# Antibody swaps against a FliN-like flagellar motor switch protein

The surface covered by this antibody Fv consisted mostly of strands and loops, with exposed leucines set among arginines and acidic residues. It belonged to a flagellar motor switch protein from Sphingomonadales that contains a FliN-like C-terminal domain. All structures and binding outcomes here were computed, not measured.

Target sequence: MSANRIRVSGQLSLGSRGLTLRTEDALWIIESDEPVDRFVGDEVIVEGNVIGLDRLRADWIGSTGEHAQGA

Starting Fv: VH: EVQLVQSGAEVKKPGSSVKVSCKASGGTFSYSYISWVRQAPGQGLEWMGAIDLRYGTTNYAQKFQGRVTITADESTSTAYMELSSLRSEDTAVYYCARVGVKYDPGEYWGQGTLVTVSS VL: NFMLTQPHSVSESPGKTVTISCTRSSGDIKIFHVQWYQQRPGSAPTTVIYENTNRSSGVPDRFSGSIDSSSNSASLTISGLKTEDEADYYCQSPDWDPPAEIFGGGTKLTVL

Here is the predicted structure of the unmutated complex.
Amino acid sequence: MSANRIRVSGQLSLGSRGLTLRTEDALWIIESDEPVDRFVGDEVIVEGNVIGLDRLRADWIGSTGEHAQGA
Amino acid sequence: EVQLVQSGAEVKKPGSSVKVSCKASGGTFSYSYISWVRQAPGQGLEWMGAIDLRYGTTNYAQKFQGRVTITADESTSTAYMELSSLRSEDTAVYYCARVGVKYDPGEYWGQGTLVTVSS
Amino acid sequence: NFMLTQPHSVSESPGKTVTISCTRSSGDIKIFHVQWYQQRPGSAPTTVIYENTNRSSGVPDRFSGSIDSSSNSASLTISGLKTEDEADYYCQSPDWDPPAEIFGGGTKLTVL
């Protein structure tokens, strides 16, 4: 069943309501099955499914690629 | 614009309870996060607890665990904080604060409710 | 839980700039949201800054928030000081071990 899958980027942080992603137009509450501690405090890309008004169940989180070597 | 209007000042005896109300208007109450903060005379802000209406969950500061109960009534857009076994050191102004949702994201404070506990 | 340490008081002249610090005792401040509240004498607090750097609606752009990971601190900067800025200022950040909203001790700003 294909749900409301999206890919967004923003600041990953811990707020009063848990793990959040501040994008340009929204503050998302993030649920993740995998450990994400190393990404908190950073700009990230999140892929996952919208599971409520402002909730996103992430199945992939990655840093924006500031350390990418020339390819 | 969101407004939070709290119930009036109360004078209480030690050992009794107080229940302060916080009525929201001008915004979305559902899915909001409602926090309760107090301020003793001449002191700073002290968090008591919160209810997250998105999940129906409550969290209380350790100091108040067992004495504080936070509830909400969505039909009246009103949150409540009840503090039991009152002592003189519970004399304070009690504030509610609301953090909204993505379509109404602001953080707003009530006007405060003075609770005086005297023997 | 951690502590948020603020200077007890700061003062500066109208038109000048003041910075109020807020240092987190443990845990990386960059990870957690920081809020700033203004409380004028006899009034309820109002939100000035949320999520480290975002101004609340109606707050002049001469108020700004920032994070400094190297000193593990947040800062509220007020430029072009006005006498109406004279107030107590509190920083706030959450904890999750256990869940709590932690407030700094507050800073009294005097505008001379």
């Amino acid at each position: 069943m294909s749900a409301n899958r999206i890919r967004v980027s923003g600041q990953l942080s811990l707020g009063s309501r848990g793990l959040t992603l501040r994008t340009e137009d929204a503050l998302w509450i993030i649920e993740s099955d995998e450990p994400v501690d190393r990404f908190v405090g950073d700009e990230v890309i999140v892929e996952g499914n919208v599971i409520g008004l402002d909730r996103l169940r992430a199945d992939w989180i990655g840093s924006t690629g500031e350390h990418a070597q020339g390819a | 614009e969101v407004q939070l209007v709290q119930s009036g000042a109360e004078v209480k005896k030690p050992g009794s309870s107080v229940k302060v109300s916080c009525k929201a208007s001008g915004g979305t109450f559902s899915y909001s996060y409602i926090s309760w903060v107090r301020q003793a005379p001449g002191q700073g802000l002290e968090w008591m607890g919160a209810i997250d209406l998105r999940y129906g969950t409550t969290n209380y500061a350790q100091k108040f665990q067992g004495r504080v109960t936070i509830t909400a009534d969505e039909s009246t857009s009103t949150a409540y904080m009840e503090l039991s076994s009152l002592r003189s050191e519970d004399t304070a102004v009690y504030y509610c604060a609301r953090v909204g949702v993505k379509y109404d994201p602001g953080e707003y404070w009530g006007q405060g409710t003075l609770v005086t506990v005297s023997s | 839980n951690f502590m948020l340490t603020q200077p007890h008081s700061v003062s500066e002249s109208p038109g000048k700039t003041v910075t109020i610090s807020c240092t987190r005792s443990s845990g990386d401040i960059k990870i957690f949201h920081v809020q700033w509240y203004q409380q004028r004498p006899g009034s309820a607090p109002t939100t000035v800054i949320y999520e480290n750097t975002n101004r609340s609606s109606g707050v002049p752009d001469r108020f700004s928030g920032s994070i400094d990971s190297s000193s593990n601190s947040a800062s509220l900067t007020i430029s072009g000081l006005k006498t109406e800025d004279e107030a107590d200022y509190y920083c706030q950040s959450p904890d999750w071990d256990p869940p709590a909203e932690i407030f700094g001790g507050g800073t009294k700003l005097t505008v001379l």

Numbering runs sequentially along each chain. Antibody residues are marked VH or VL, and unmarked residues belong to the target. Each mutant was compared with the parent sequence, meaning the best design up to that point.

## VL His33 to Tyr

Swapping VL His33 to Tyr made predicted binding far weaker. This CDR-L1 histidine had rested against Ser13, Gly15 and Thr20, hydrogen bonding to Thr20 and pairing its backbone with that of Leu14. The mutant could not be placed reliably, perhaps because the larger ring did not fit against these strands.

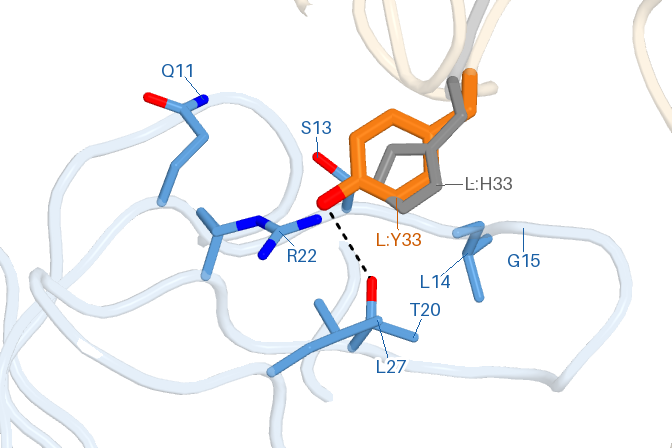
VL His33 to Tyr near Ser13, Leu14, Gly15 and Thr20, with the old side chain gray, the new one orange and target residues blue. Throughout, dashed lines are the polar contacts of just the one model drawn; only those that persist from model to model count as bonds in the text.

## VL Phe32 to Trp

The VL Phe32 to Trp mutant ranked far worse. The CDR-L1 phenylalanine had made a hydrophobic contact with Leu14, whereas tryptophan gave no dependable model of the complex. Its double ring may have been too bulky for the space.

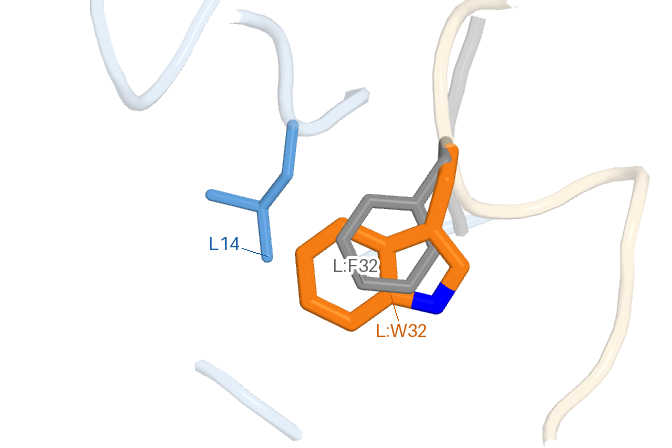
VL Phe32 to Trp beside Leu14.

## VH Gly100 to Ala

Predicted affinity decreased sharply with VH Gly100 to Ala. In the parent sequence, the backbone of this CDR-H3 glycine hydrogen bonded to Arg17. The mutant's placement was uncertain, but glycine permits backbone shapes that alanine disfavors, and the loop may have needed one.

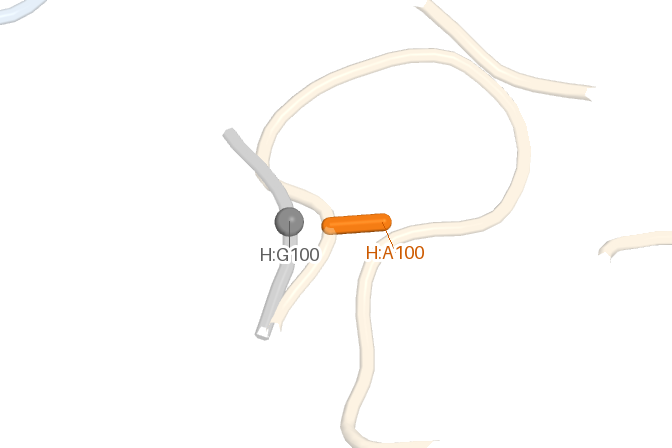
VH Gly100 to Ala laid onto the parent's pose, with no target residue near enough to draw.

## VH Lys102 to Leu

VH Lys102 to Leu, also in CDR-H3, was far inferior by the score. Lysine had lain against Ala26 and Asp54, and without it no binding mode was clear. A flexible, positive side chain plausibly suited the neighborhood of Asp54 better than a branched hydrocarbon.

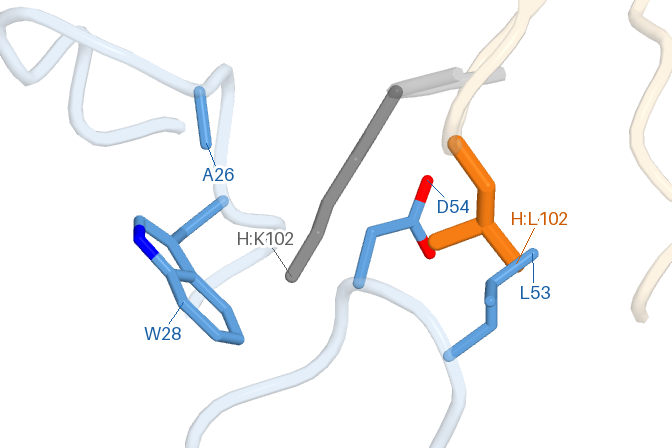
VH Lys102 to Leu laid onto the parent's pose, near Ala26, Trp28, Leu53 and Asp54.

## VH Tyr33 to Phe

With VH Tyr33 to Phe, the design ranked much lower. This CDR-H1 tyrosine had leaned on Ser16 and Arg17, and removing just its hydroxyl left the complex poorly defined. No hydrogen bond from that hydroxyl to the target had been seen, so the contacts did not explain the loss.

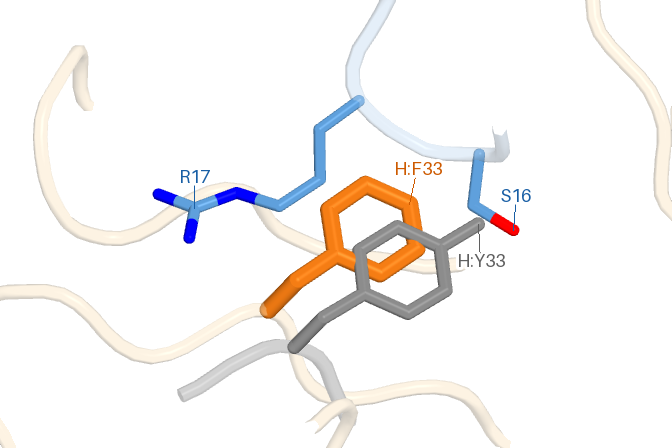
VH Tyr33 to Phe beside Ser16 and Arg17.

## VH Arg54 to Phe

Predicted binding was stronger after swapping VH Arg54 to Phe, and this mutant became the parent sequence. The CDR-H2 arginine had formed a salt bridge with Asp54, but it also touched Arg55 and sat near the like charge of Arg17. Phenylalanine gave up the bridge and settled against Gly52 and Arg55.

Nearby, VH Asp52 switched its salt bridge from Arg17 to Arg55, VH Tyr55 moved from Arg55 to Glu31, and VH Tyr31 reached Gly52. VL Trp96 lost contact with Ser16. A neutral ring probably relieved repulsion from the target's arginines while still offering a surface for packing.

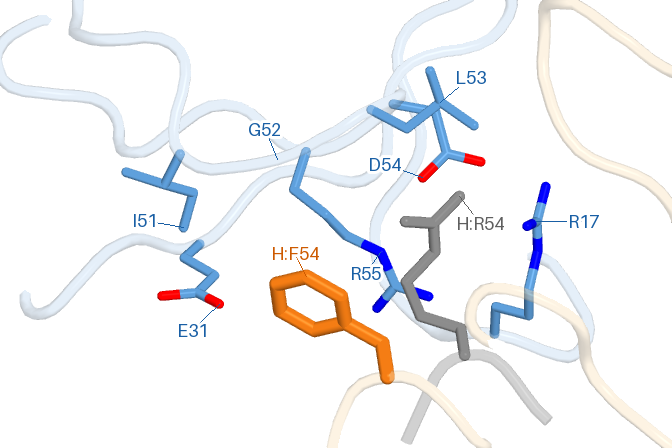
VH Arg54 to Phe among Arg17, Gly52, Asp54 and Arg55.

## VL Ile31 to Arg

The swap of VL Ile31 to Arg ranked higher and was carried forward. This CDR-L1 position kept its backbone hydrogen bond with Leu14 and its contact with Val40, and added a salt bridge to Asp37. VL His33 also traded Ser13 for Leu27. A polar side chain may have suited this spot better than isoleucine, though this swap alone could not show whether the bridge mattered.

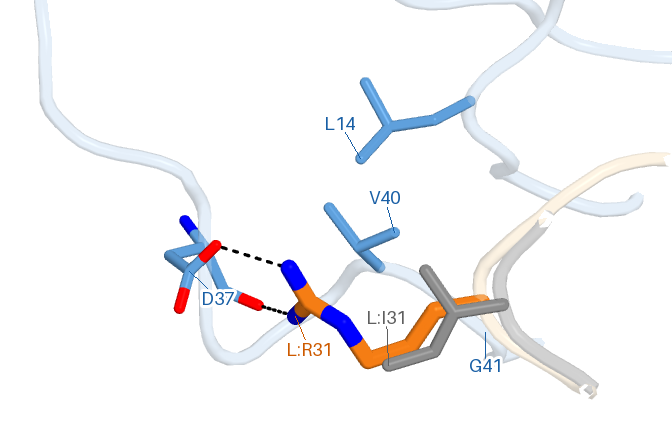
VL Ile31 to Arg near Leu14, Asp37, Val40 and Gly41.

## VL Pro94 to Glu

Changing VL Pro94 to Glu decreased predicted affinity. In CDR-L3, glutamate retained proline's contact with Gly15 and reached Ser16, but VL Glu101 lost its hydrogen bond and packing with that serine. The glutamates may have competed for the site, or the loop may have relied on proline's rigidity.

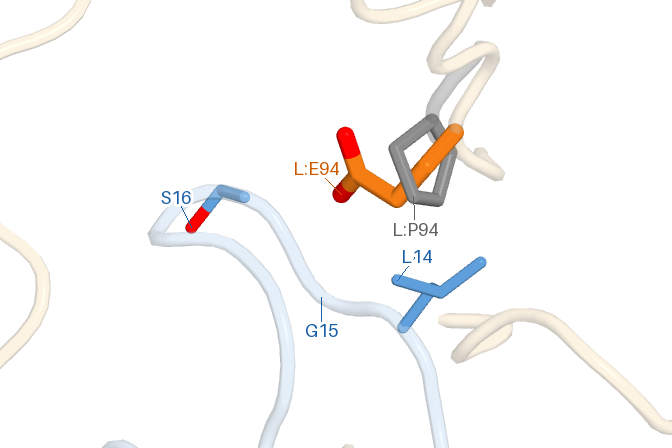
VL Pro94 to Glu beside Leu14, Gly15 and Ser16.

## VL Asn54 to Asp

The VL Asn54 to Asp mutant was inferior by the score. The CDR-L2 asparagine had only grazed Arg22, while aspartate formed a salt bridge with it. Elsewhere, VH Val99 gained contact with Arg17 and VL His33 hydrogen bonded to Ser13, but VH Lys102 left Ala26 and VL Glu101 lost its packing against Ser16. The new charge pair may not have repaid those losses and the cost of shedding water.

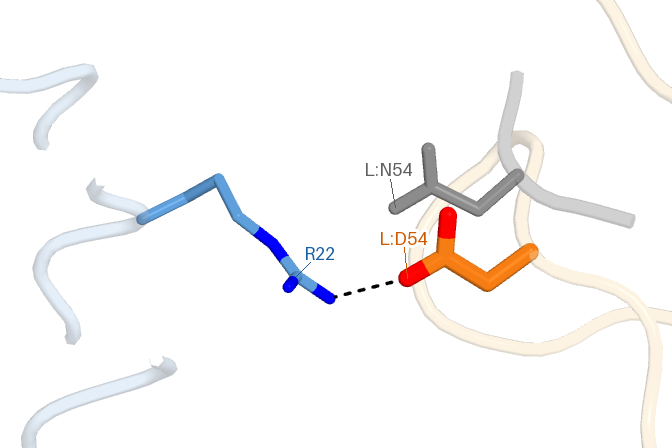
VL Asn54 to Asp beside Arg22.

## VL Phe32 to Tyr

VL Phe32 to Tyr left predicted binding about the same and was not kept. Either ring lay against Leu14, suggesting that the site had room for a hydroxyl, though not for tryptophan's broader frame.

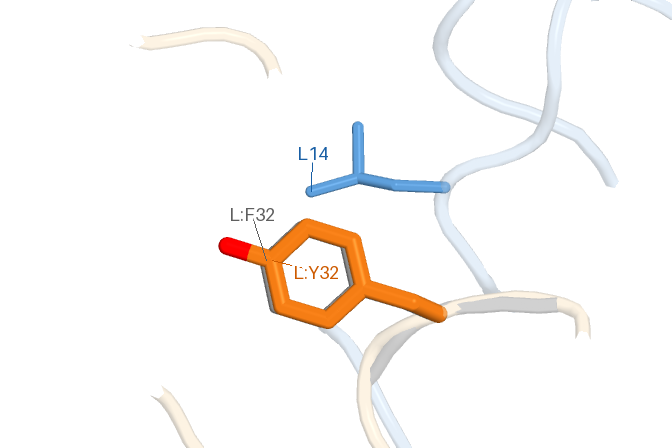
VL Phe32 to Tyr beside Leu14.

## VH Pro105 to Leu

The mutant carrying VH Pro105 to Leu ranked roughly level with the parent sequence, which was retained. This CDR-H3 proline had been at the fringe of Arg22, and leucine found no lasting partner. Contacts from VH Val101 to Leu53 and from VL His33 to Leu27 disappeared without evident cost.

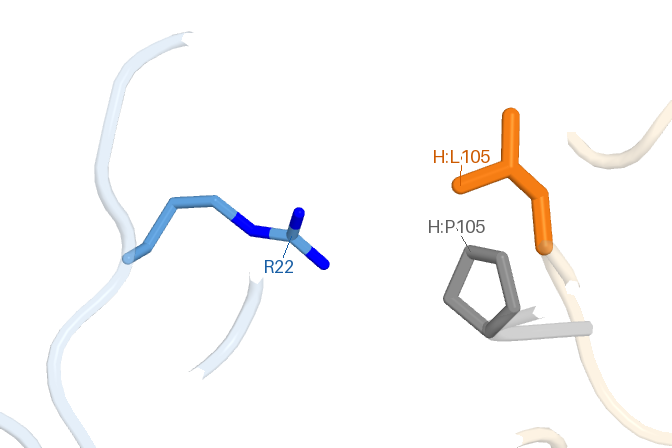
VH Pro105 to Leu near Arg22.

## VH Val99 to Leu

Predicted affinity increased with VH Val99 to Leu, and the swap joined the parent sequence. In CDR-H3, valine had brushed Arg17, and leucine made similarly faint contact with Ser16 and Arg17. These contacts did not account for the gain, although the larger side chain might have supported the loop better.

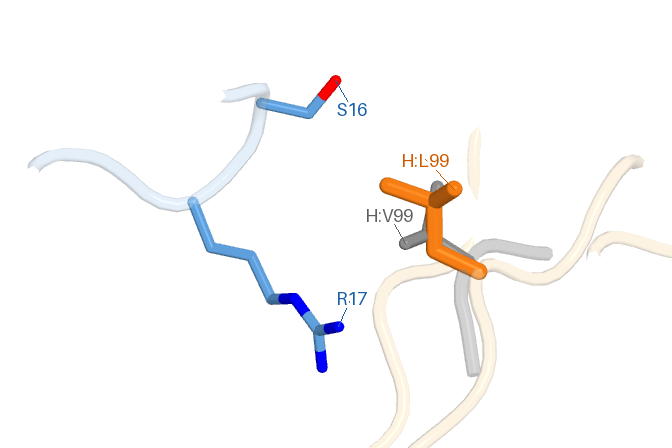
VH Val99 to Leu near Ser16 and Arg17.

## VL Arg31 to Asn

Swapping VL Arg31 to Asn made no real difference by the score, so arginine stayed. Asparagine preserved the Leu14 backbone bond and the Val40 contact but lost the salt bridge to Asp37. The bridge therefore appeared dispensable.

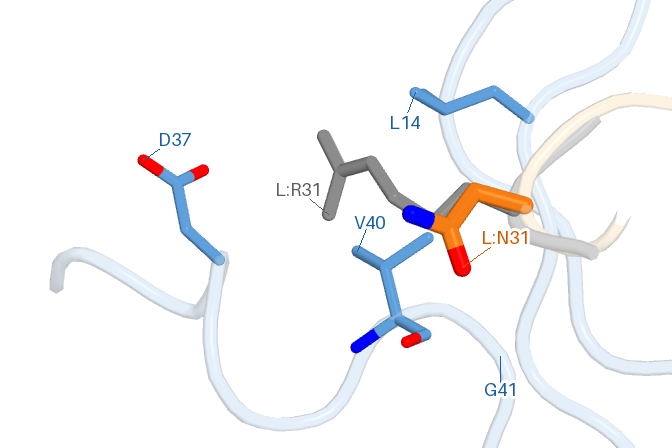
VL Arg31 to Asn near Leu14, Asp37 and Val40.

## VL Lys30 to Arg

Predicted affinity was little changed by VL Lys30 to Arg, and the swap was set aside. The CDR-L1 lysine had contacted Gly41 and formed a salt bridge with Asp42, whereas arginine only skimmed both. That bridge, too, seemed to contribute little.

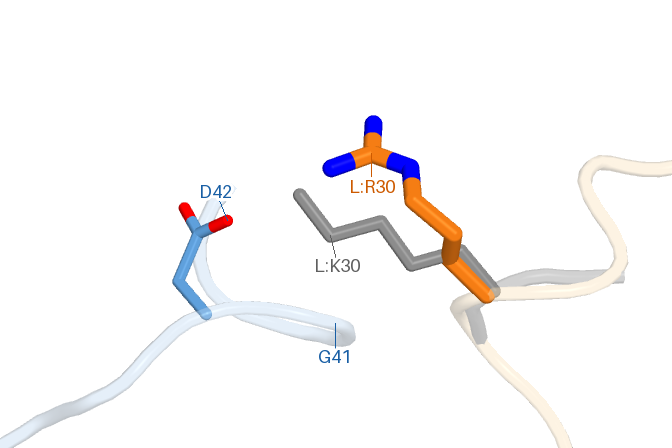
VL Lys30 to Arg beside Gly41 and Asp42.

## VL Arg31 to His

VL Arg31 to His ranked about even with the parent sequence and was not adopted. Like asparagine, histidine held on to Leu14 and Val40 without bridging to Asp37. This fitted a preference for polarity at this position, with no need for a full charge.

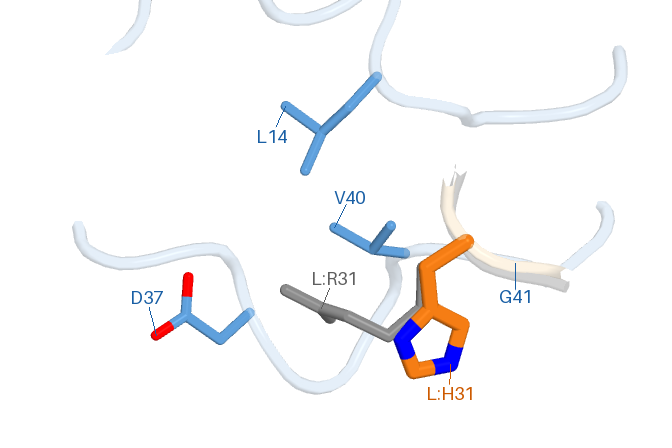
VL Arg31 to His near Leu14, Asp37 and Val40.

## VL Phe32 to Tyr, with VH Leu99 present

Repeated on the updated parent sequence, VL Phe32 to Tyr again left predicted binding essentially unchanged. The ring still met Leu14, the hydroxyl added no target contact, and phenylalanine remained.

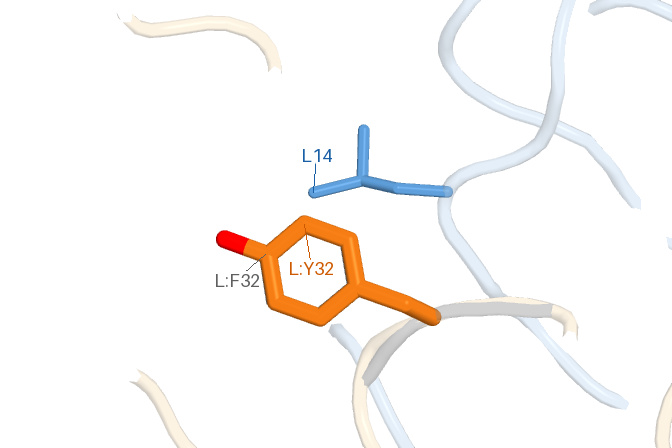
VL Phe32 to Tyr next to Leu14.

## The resulting Fv and its interface

The best design combined VH Arg54 to Phe, VL Ile31 to Arg and VH Val99 to Leu, and it ranked far better than the start.

Final Fv: VH: EVQLVQSGAEVKKPGSSVKVSCKASGGTFSYSYISWVRQAPGQGLEWMGAIDLFYGTTNYAQKFQGRVTITADESTSTAYMELSSLRSEDTAVYYCARLGVKYDPGEYWGQGTLVTVSS VL: NFMLTQPHSVSESPGKTVTISCTRSSGDIKRFHVQWYQQRPGSAPTTVIYENTNRSSGVPDRFSGSIDSSSNSASLTISGLKTEDEADYYCQSPDWDPPAEIFGGGTKLTVL

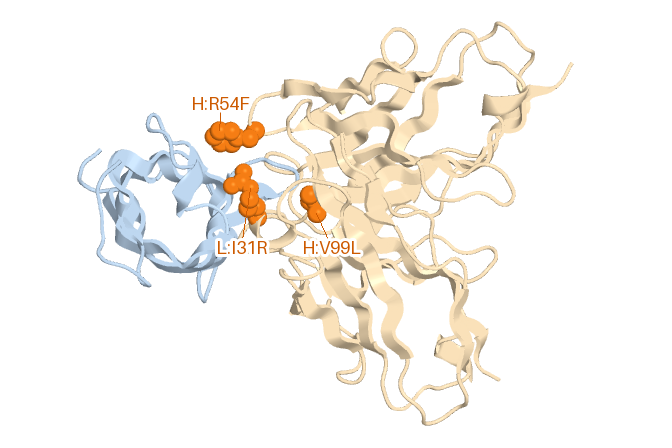
The whole final complex, with the target pale blue, the binder pale orange and the side chains that differ from the start as orange spheres.

Along the target's strands, the predictions favored a CDR-L1 backbone paired with Leu14, histidine at VL 33 bonding to Thr20, and phenylalanine or tyrosine at VL 32. At VL 31, polar arginine, asparagine and histidine served about equally. The loop around Ser16 and Arg17 was held by VH Tyr33, VH Gly100, VL Trp96 and VL Glu101, though the last two were never varied. Beside them, proline was preferred to glutamate at VL 94, and leucine to valine at VH 99. From Gly52 to Arg55, the predictions favored a neutral aromatic ring at VH 54 and lysine at VH 102, while VH Tyr31, VH Val101 and VH Tyr103 covered Leu53.

They disfavored tryptophan at VL 32, a larger residue at VL 33 or VH 100, loss of the VH Tyr33 hydroxyl, leucine at VH 102, and a positive charge at VH 54 among the target's arginines. Salt bridges alone were a poor guide: predicted binding seemed to depend more on preserving close fit and avoiding like charges.